A tyrosine in the loop near the N-terminus is the landmark of this site, offering a binder both an aromatic ring and a stretch of accessible backbone. It belongs to the target, a transposase IS200-like domain-containing protein from Gammaproteobacteria. All structures and binding effects described here come from computation, and none has been measured.

Target sequence: MTNIRRYPANNQPIFITAVCYRRKPILAGASEKELLLSVMREVKANITFRMLAYAVLDDHFHWLILPEPDNDFSGIVQSVKLRFTHRWKREHNANQPVTLWQRRFWDHLIRDTDDLHRHMDYIHYNPVKHRLVSDPAAYPWSSFLAHQAKGRYPKGWGVQQAPDSIKALNFE

Starting nanobody (VHH): QLQLVESGGGLVQAGGSLRLSCTASGSAIDMGWFRQGPGKEREFVAYIFIEYGITYYADSVKGRFTISRDNAKNTLYLQMNSLKSEDTAVYYCAARPLIGTGKKVWGKGTRVTVSS

Folding the sequences together gives this model.
């Protein structure tokens, strides 16, 4: 029995940064971070794409996603922003129009495997970079623990210092 | 500690096909192929991030070369079709171990010669 799988050239991952309006820390509370993650799951249930890595910070989030060919990843980001704003308004009894997000988001097409690892590492180290935790493993609102469980990150990764691959990088 | 063994190199006529193999002694996060032609620097050929099946191909080989993998044997293949003289090189397998320091390990290489 043969188990050979072919991998023709196809789609490429997209790195995304979405920022809160005027960098207000509207995601600082655990409930707001959990709300955003819940919205992300709802959108993922309705639009096919793969979430390779994520982190939800106090005033922005990062994604690394693999959309289906021909999918509009801008529509995915817009759906998350709109659904989050709708549910946020209900929870805060806000009846007036509100702007929670910067209109534009930043995206970067991942060009090779080193670029993929660099952006993934940036995402997972981001909560330490922002001084929200001292150990990436202590941050609940990222994909770090799932990747560590699969062997991606050795014990102690990102605890003593920034990894060399991302030391001087700023994607936000 | 991860070891990579390439095979399948040889002499082939232009327009012909060849399949390279690389067997890993253990699990890898990613694997792929680089090559070094006469008097040239080592260059990227094709690479895969294994868990998600995300692939990258150098522009010079897109449409002609295809990665495939035997999951049961930890073996990566490079199917090379429509070979050209400029594909003549030593082909190296590279991989990043699943557990370890995150540095790439390299095979010893296998020579491919494409004759006109």
């Amino acid at each position: 029995m043969t188990n050979i799988r072919r991998y023709p050239a196809n789609n490429q991952p997209i790195f995304i940064t979405a920022v809160c309006y005027r960098r207000k820390p509207i995601l600082a509370g655990a409930s707001e971070k959990e709300l955003l993650l819940s919205v992300m799951r709802e959108v993922k249930a309705n639009i096919t794409f793969r979430m390779l890595a994520y982190a939800v910070l106090d005033d922005h989030f990062h994604w690394l996603i693999l959309p289906e060919p021909d999918n509009d990843f801008s529509g995915i980001v817009q759906s998350v922003k709109l659904r989050f704003t709708h549910r946020w308004k209900r929870e805060h009894n806000a009846n007036q129009p509100v702007t929670l997000w910067q209109r534009r988001f930043w995206d970067h097409l991942i060009r090779d495997t080193d670029d993929l690892h660099r952006h993934m590492d940036y995402i997972h180290y981001n909560p330490v970079k922002h001084r929200l935790v001292s150990d990436p493993a202590a941050y609940p609102w990222s994909s770090f623990l799932a990747h560590q469980a699969k062997g991606r990150y050795p014990k102690g990764w990102g605890v003593q210092q920034a990894p060399d691959s991302i030391k001087a990088l700023n994607f936000e | 500690q991860l070891q990579l063994v390439e095979s399948g190199g040889g002499l082939v006529q232009a327009g012909g096909s060849l399949r390279l193999s690389c067997t890993a002694s253990g699990s890898a996060i990613d694997m792929g192929w680089f090559r070094q032609g006469p008097g040239k620097e080592r260059e990227f050929v094709a690479y895969i991030f294994i868990e998600y099946g995300i692939t990258y191909y150098a522009d010079s080989v897109k449409g002609r070369f295809t990665i495939s993998r035997d999951n049961a044997k930890n073996t990566l293949y490079l199917q090379m079709n429509s070979l050209k003289s400029e594909d003549t090189a030593v082909y190296y397998c590279a991989a990043r171990p699943l557990i370890g320091t995150g540095k790439k390990v390299w095979g010893k290489g296998t020579r491919v010669t494409v004759s006109s």

Numbering is sequential along each chain and follows no antibody scheme. The binder initially surrounds that tyrosine, target Y7, with I48, T55, Y57 and I67. Its second binding loop, CDR2, also covers hydrophobic target residues such as L52 and L116, while CDR1 and CDR3 meet the target helix bearing T113, D114 and H117. Every swap is made in the binder and judged against the parent sequence, meaning the best design so far.

Trial 1. What does T55I, in CDR2, do to binding?

Result: The swap is predicted to be deleterious. T55 rests against target Y7 and hydrogen-bonds to the backbone of target P8. Isoleucine keeps the branched shape but lacks the hydroxyl, which may be why the variant cannot be placed reliably on the target.

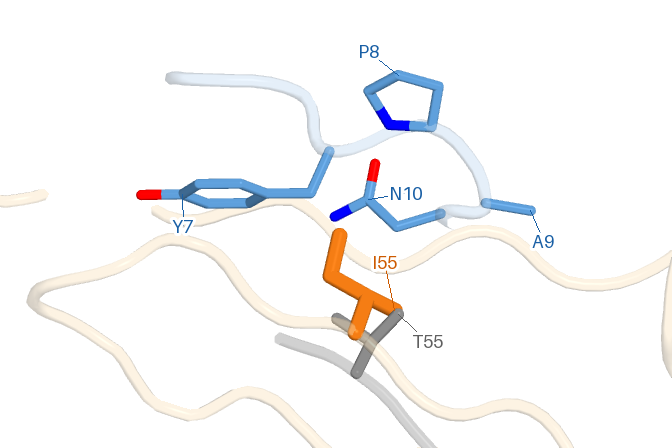
T55I is shown with the old side chain in gray, the new one in orange, and target Y7, P8, A9 and N10 in blue. In every panel, a dashed line is a polar contact in that particular model; a bond that most other predictions lack is treated as absent in the text.

Trial 2. How do the adjacent CDR2 swaps I48W and F49M fare together?

Result: Their predicted effect is negative. In the parent sequence, I48 touches target Y7, and F49 lies against target L116, H117 and M120. The variant has no dependable binding pose. Crowding at 48 or loss of the ring at 49 could be responsible, and the trial does not separate them.

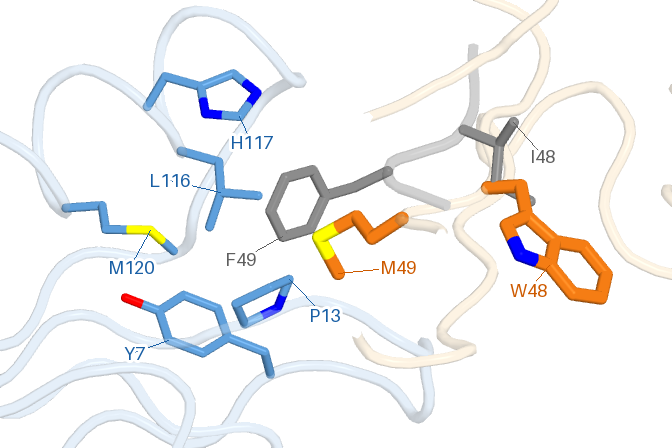
I48W and F49M appear with target Y7, P13, L116, H117 and M120.

Trial 3. What follows from making Y52A and Y56Q, both in CDR2?

Result: The pair is predicted to be deleterious. Y52 contacts target R50 and L52, with a backbone hydrogen bond to R50, while Y56 covers target I110, R111 and D112. Without these rings, the placement of the binder becomes uncertain. Lost packing surface is a likely cause, though neither swap can be singled out.

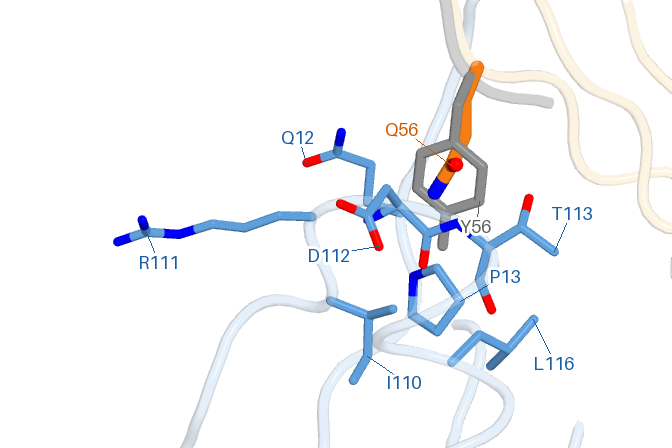
Y56Q, with the variant laid onto the earlier design's pose, is drawn near target I110, R111 and D112.

Trial 4. How does the design respond to R96T in CDR3?

Result: The predicted effect is negative. R96 forms a salt bridge with target D114 and both touches and hydrogen-bonds to target H117. Threonine is short and uncharged, so it probably cannot do either job, and no convincing complex emerges.

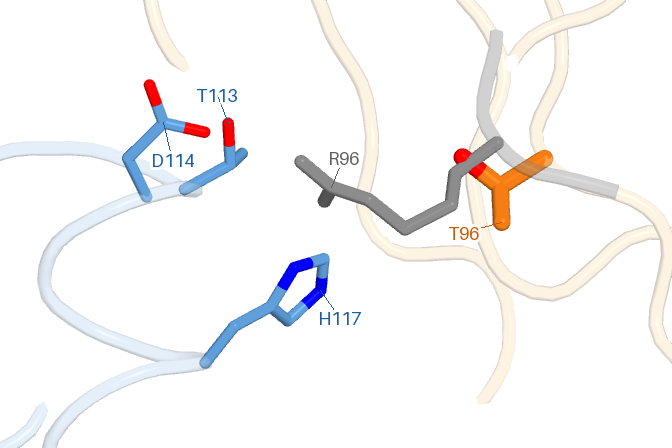
R96T is shown beside target T113, D114 and H117.

Trial 5. What happens with a polar replacement at position 55, T55N?

Result: This too is predicted to be deleterious. The contacts of T55 with target Y7 and P8 give way to an unresolved pose. Since neither branched isoleucine nor polar asparagine substitutes, the position seems to need threonine's combination of compact shape and hydroxyl. The starting design remains the parent sequence.

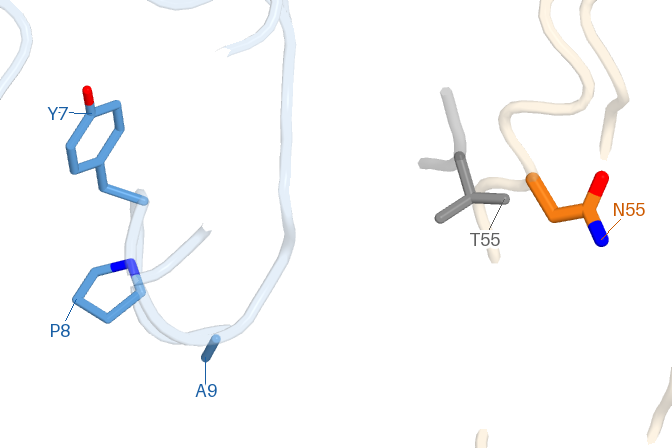
T55N is drawn with target Y7, P8 and A9.

Trial 6. What is the effect of exchanging one aromatic residue for another with Y56W?

Result: The swap is predicted to be strongly beneficial, and it enters the parent sequence. Where tyrosine lies against target I110, R111 and D112, tryptophan spreads across Q12, R111, D112, T113 and L116 and hydrogen-bonds to the backbone of I110 and R111. Elsewhere, target R152 gains a contact with binder F49 and a salt bridge with binder E51. The indole appears to fit this junction of loop and helix better than the tyrosine ring with its hydroxyl.

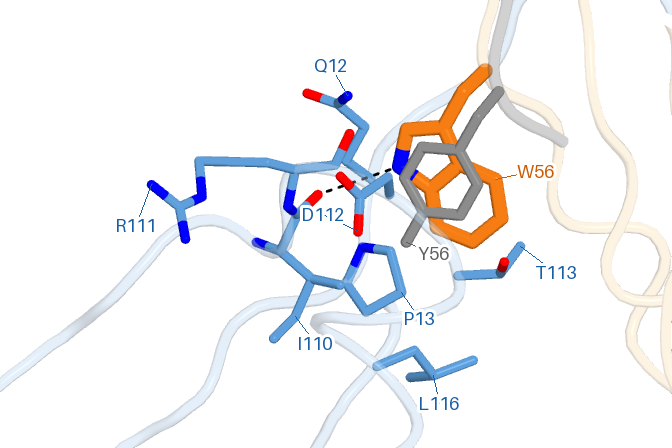
Y56W is shown among target Q12, P13, I110, R111, D112, T113 and L116.

Trial 7. What do E51D and W56R do when combined in CDR2?

Result: The predicted effect is strongly negative. In the parent sequence, E51 pairs with target K150 and R152, and W56 covers the patch around target R111. The variant finds no reliable pose. Aspartate keeps the charge but may fall short of its partners, while arginine gives up the aromatic surface, so either could contribute.

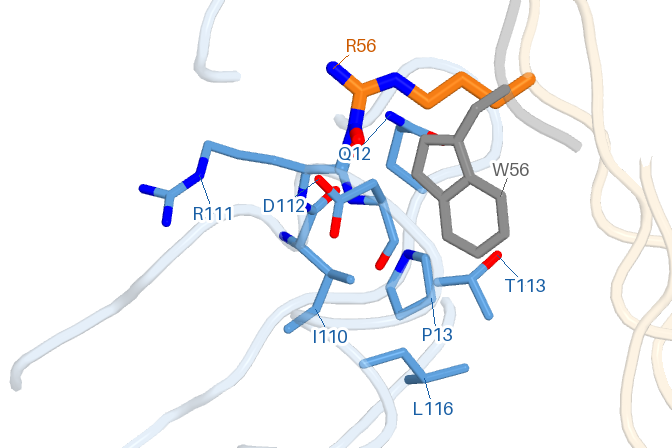
W56R appears with target residues including I110, R111, D112 and L116.

Trial 8. How does the CDR2 pair F49W and W56Y compare with the parent sequence?

Result: It is predicted to be strongly deleterious. F49 contacts target L116, H117 and R152 beforehand, but afterwards the complex is too uncertain for contacts to be assigned. W56Y undoes the earlier gain, which plausibly explains part of the loss. The variant also amounts to the starting design plus F49W, so tryptophan at 49 seems poorly accommodated in that background.

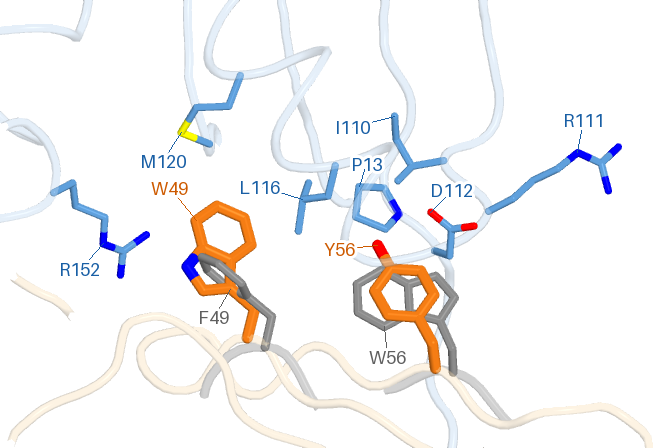
F49W and W56Y are drawn with target residues including I110, L116, M120 and R152.

Trial 9. What comes of I99N in CDR3?

Result: The predicted effect is positive, and N99 is carried forward. I99 only grazes target G151, whereas N99 makes a backbone-to-backbone hydrogen bond with it. Binder I29 gains contact with target R152 and binder R96 bonds to target T113, although binder F49 leaves target H117. Because the bond to G151 uses the main chain, asparagine probably helps indirectly, by letting the loop adopt a more suitable shape.

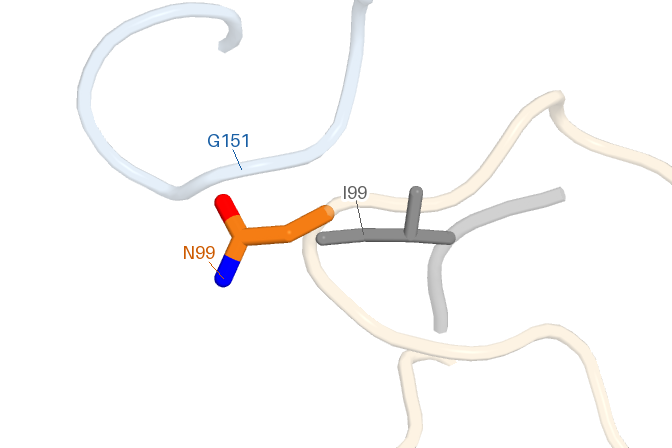
I99N is shown next to target G151.

Trial 10. What happens when Y47E, at the start of CDR2, accompanies F49W?

Result: Together they are predicted to be strongly beneficial, and both join the parent sequence. Y47 simply touches target T113, while E47 adds hydrogen bonds to its side chain and backbone, despite lying near the like charge of target D112. Position 49 shifts from target L116 and R152 to a hydrophobic cluster of L52, L64, L116 and M120. Binder Y52 gains a hydrogen bond to target K150, binder D30 trades its bond to target T113 for packing, and binder E51 loses its salt bridge to target R152.

A carboxylate suits the start of a helix, and an indole suits a nonpolar pocket, but neither swap can take the credit alone. The contrast with trial 8 suggests that W49 depends on having E47, W56 or both nearby, although N99 also differs.

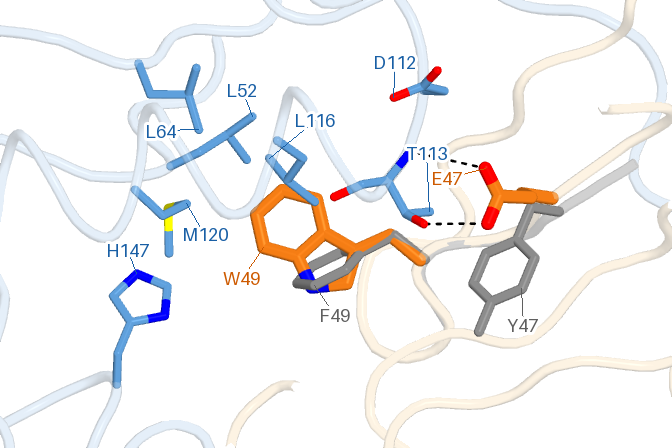
Y47E and F49W appear with target L52, L64, D112, T113, L116, M120 and H147.

Trial 11. How does D30A, in CDR1, affect the design?

Result: It is predicted to be deleterious. Alanine still touches target T113 but cannot make aspartate's hydrogen bond to target H117. Binder R96 also loses its bond to T113, suggesting that D30 supports a polar network along this helix.

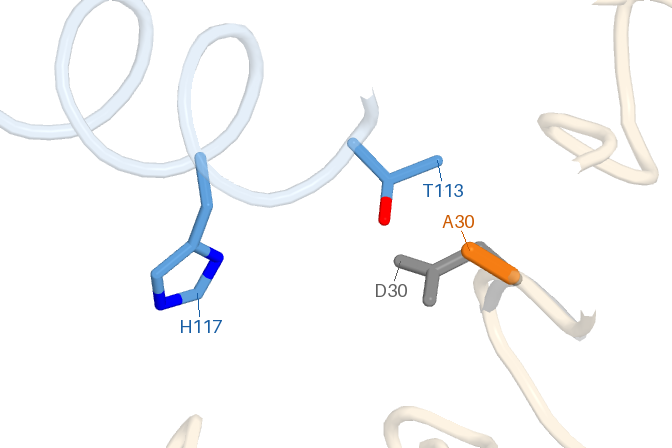
D30A is drawn beside target T113 and H117.

Trial 12. What about the neighboring swap, I29V?

Result: The swap is predicted to be neutral, so the parent sequence keeps I29. Both side chains lean on target R152, and isoleucine's extra carbon apparently adds little.

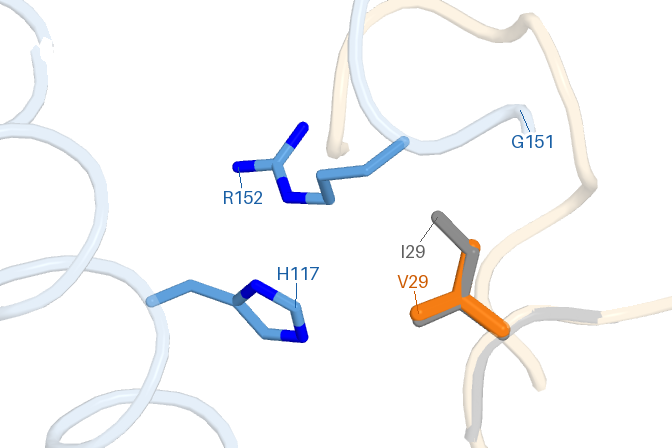
I29V is shown with target H117, G151 and R152.

Trial 13. What does W56F do in the current CDR2?

Result: Predicted binding is essentially unchanged, and W56 stays. Phenylalanine preserves the packing with target P13, I110, R111, D112, T113 and L116. It gives up the contact with Q12 and the hydrogen bond to the I110 backbone, and binder G53 and T55 lose backbone bonds to target N10. Aromatic packing therefore seems to matter more here than the indole's hydrogen bond. The contacts do not settle why tyrosine does worse, and it is tested only in earlier backgrounds.

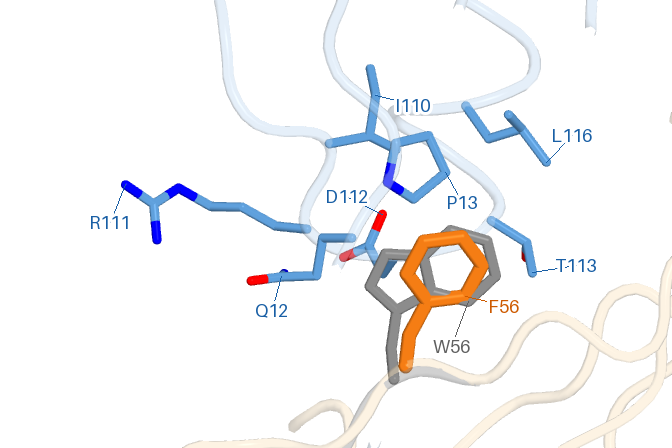
W56F appears among target Q12, P13, I110, R111, D112, T113 and L116.

Trial 14. What is the consequence of G53L in CDR2?

Result: It is predicted to be neutral and is not retained. Leucine keeps glycine's backbone hydrogen bond to target N10 and adds a contact with target Y7. There appears to be room for a side chain, but filling it brings no clear advantage.

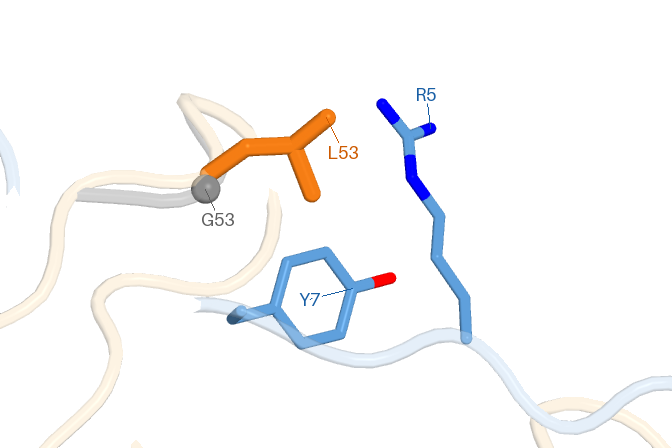
G53L is drawn near target R5 and Y7.

Trial 15. How does introducing a charge into CDR1 with I29E turn out?

Result: The predicted effect is negligible, and I29 remains. Glutamate maintains the contact with target R152 and adds a salt bridge to it. Binder K104 gains a hydrogen bond to target T113, while binder D70 loses contact with target I4. The cost of taking water away from the charges may offset the new pairing, which would fit the similar showing of isoleucine, valine and glutamate.

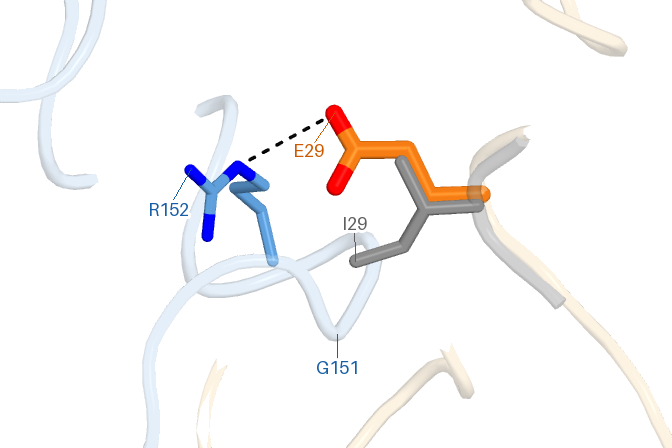
I29E is shown beside target G151 and R152.

Trial 16. What happens when CDR1 receives D30L?

Result: This swap is predicted to be strongly deleterious. Like alanine, leucine touches target T113 but forfeits the hydrogen bond to target H117, along with the bond from binder R96 to T113. In addition, binder E47 loses its bond to the T113 backbone and no longer sits near target D112. The bulkier nonpolar group may disturb its neighbors as well as removing a polar link, which would explain the larger penalty.

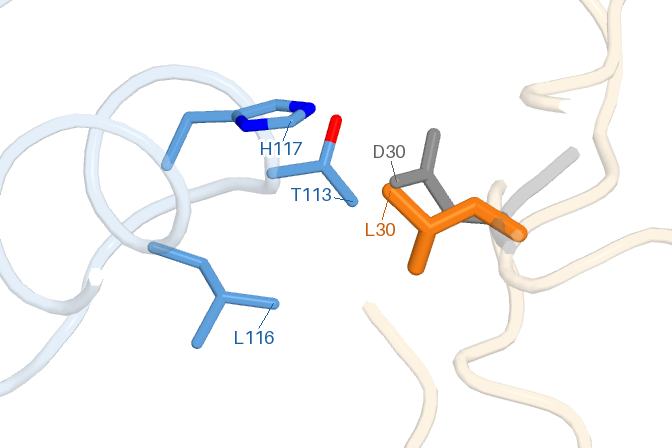
D30L appears with target T113, L116 and H117.

Trial 17. What does T101S, in CDR3, change?

Result: The swap is predicted to be neutral, leaving the parent sequence as it is. Neither residue makes a persistent contact with the target, so removing a methyl group probably has little bearing on the interface.

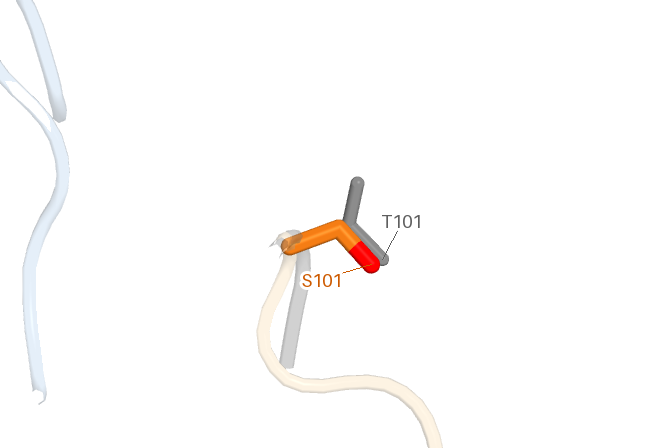
T101S is shown with no target residue close enough to be drawn.

The best design overall carries Y47E, F49W, Y56W and I99N. It is predicted to bind far better than the starting nanobody, and its interface is modelled with confidence.

Final sequence: QLQLVESGGGLVQAGGSLRLSCTASGSAIDMGWFRQGPGKEREFVAEIWIEYGITWYADSVKGRFTISRDNAKNTLYLQMNSLKSEDTAVYYCAARPLNGTGKKVWGKGTRVTVSS

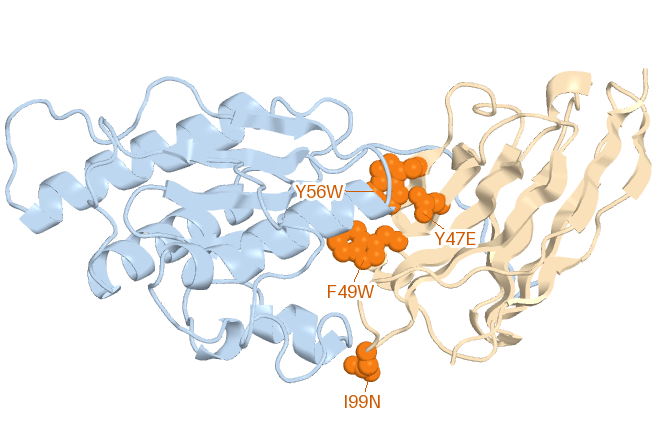
The whole final complex is shown with the target in pale blue, the binder in pale orange, and the side chains that differ from the start as orange spheres.

Against this target, the predictions favor aromatic packing from CDR2, bordered by well-placed polar groups. Binder position 56 suits tryptophan or, in the final background, phenylalanine against the target surface from I110 to L116. Tryptophan at 49 fills the cluster of target L52, L64, L116 and M120, and is favored in the company of W56 and of a glutamate at 47 that bonds to target T113. Binder D30 and R96 supply the polar links to the target helix, T55 fits beside target Y7 and P8, and asparagine at 99 goes with a backbone bond to target G151.

The predictions disfavor nonpolar residues at 30, threonine at 96, and isoleucine or asparagine at 55, as well as the paired swaps that strip aromatic rings from 49, 52 or 56. Binder positions 29, 53 and 101 tolerate the replacements tried, but even an added contact or salt bridge among them brings no clear predicted gain.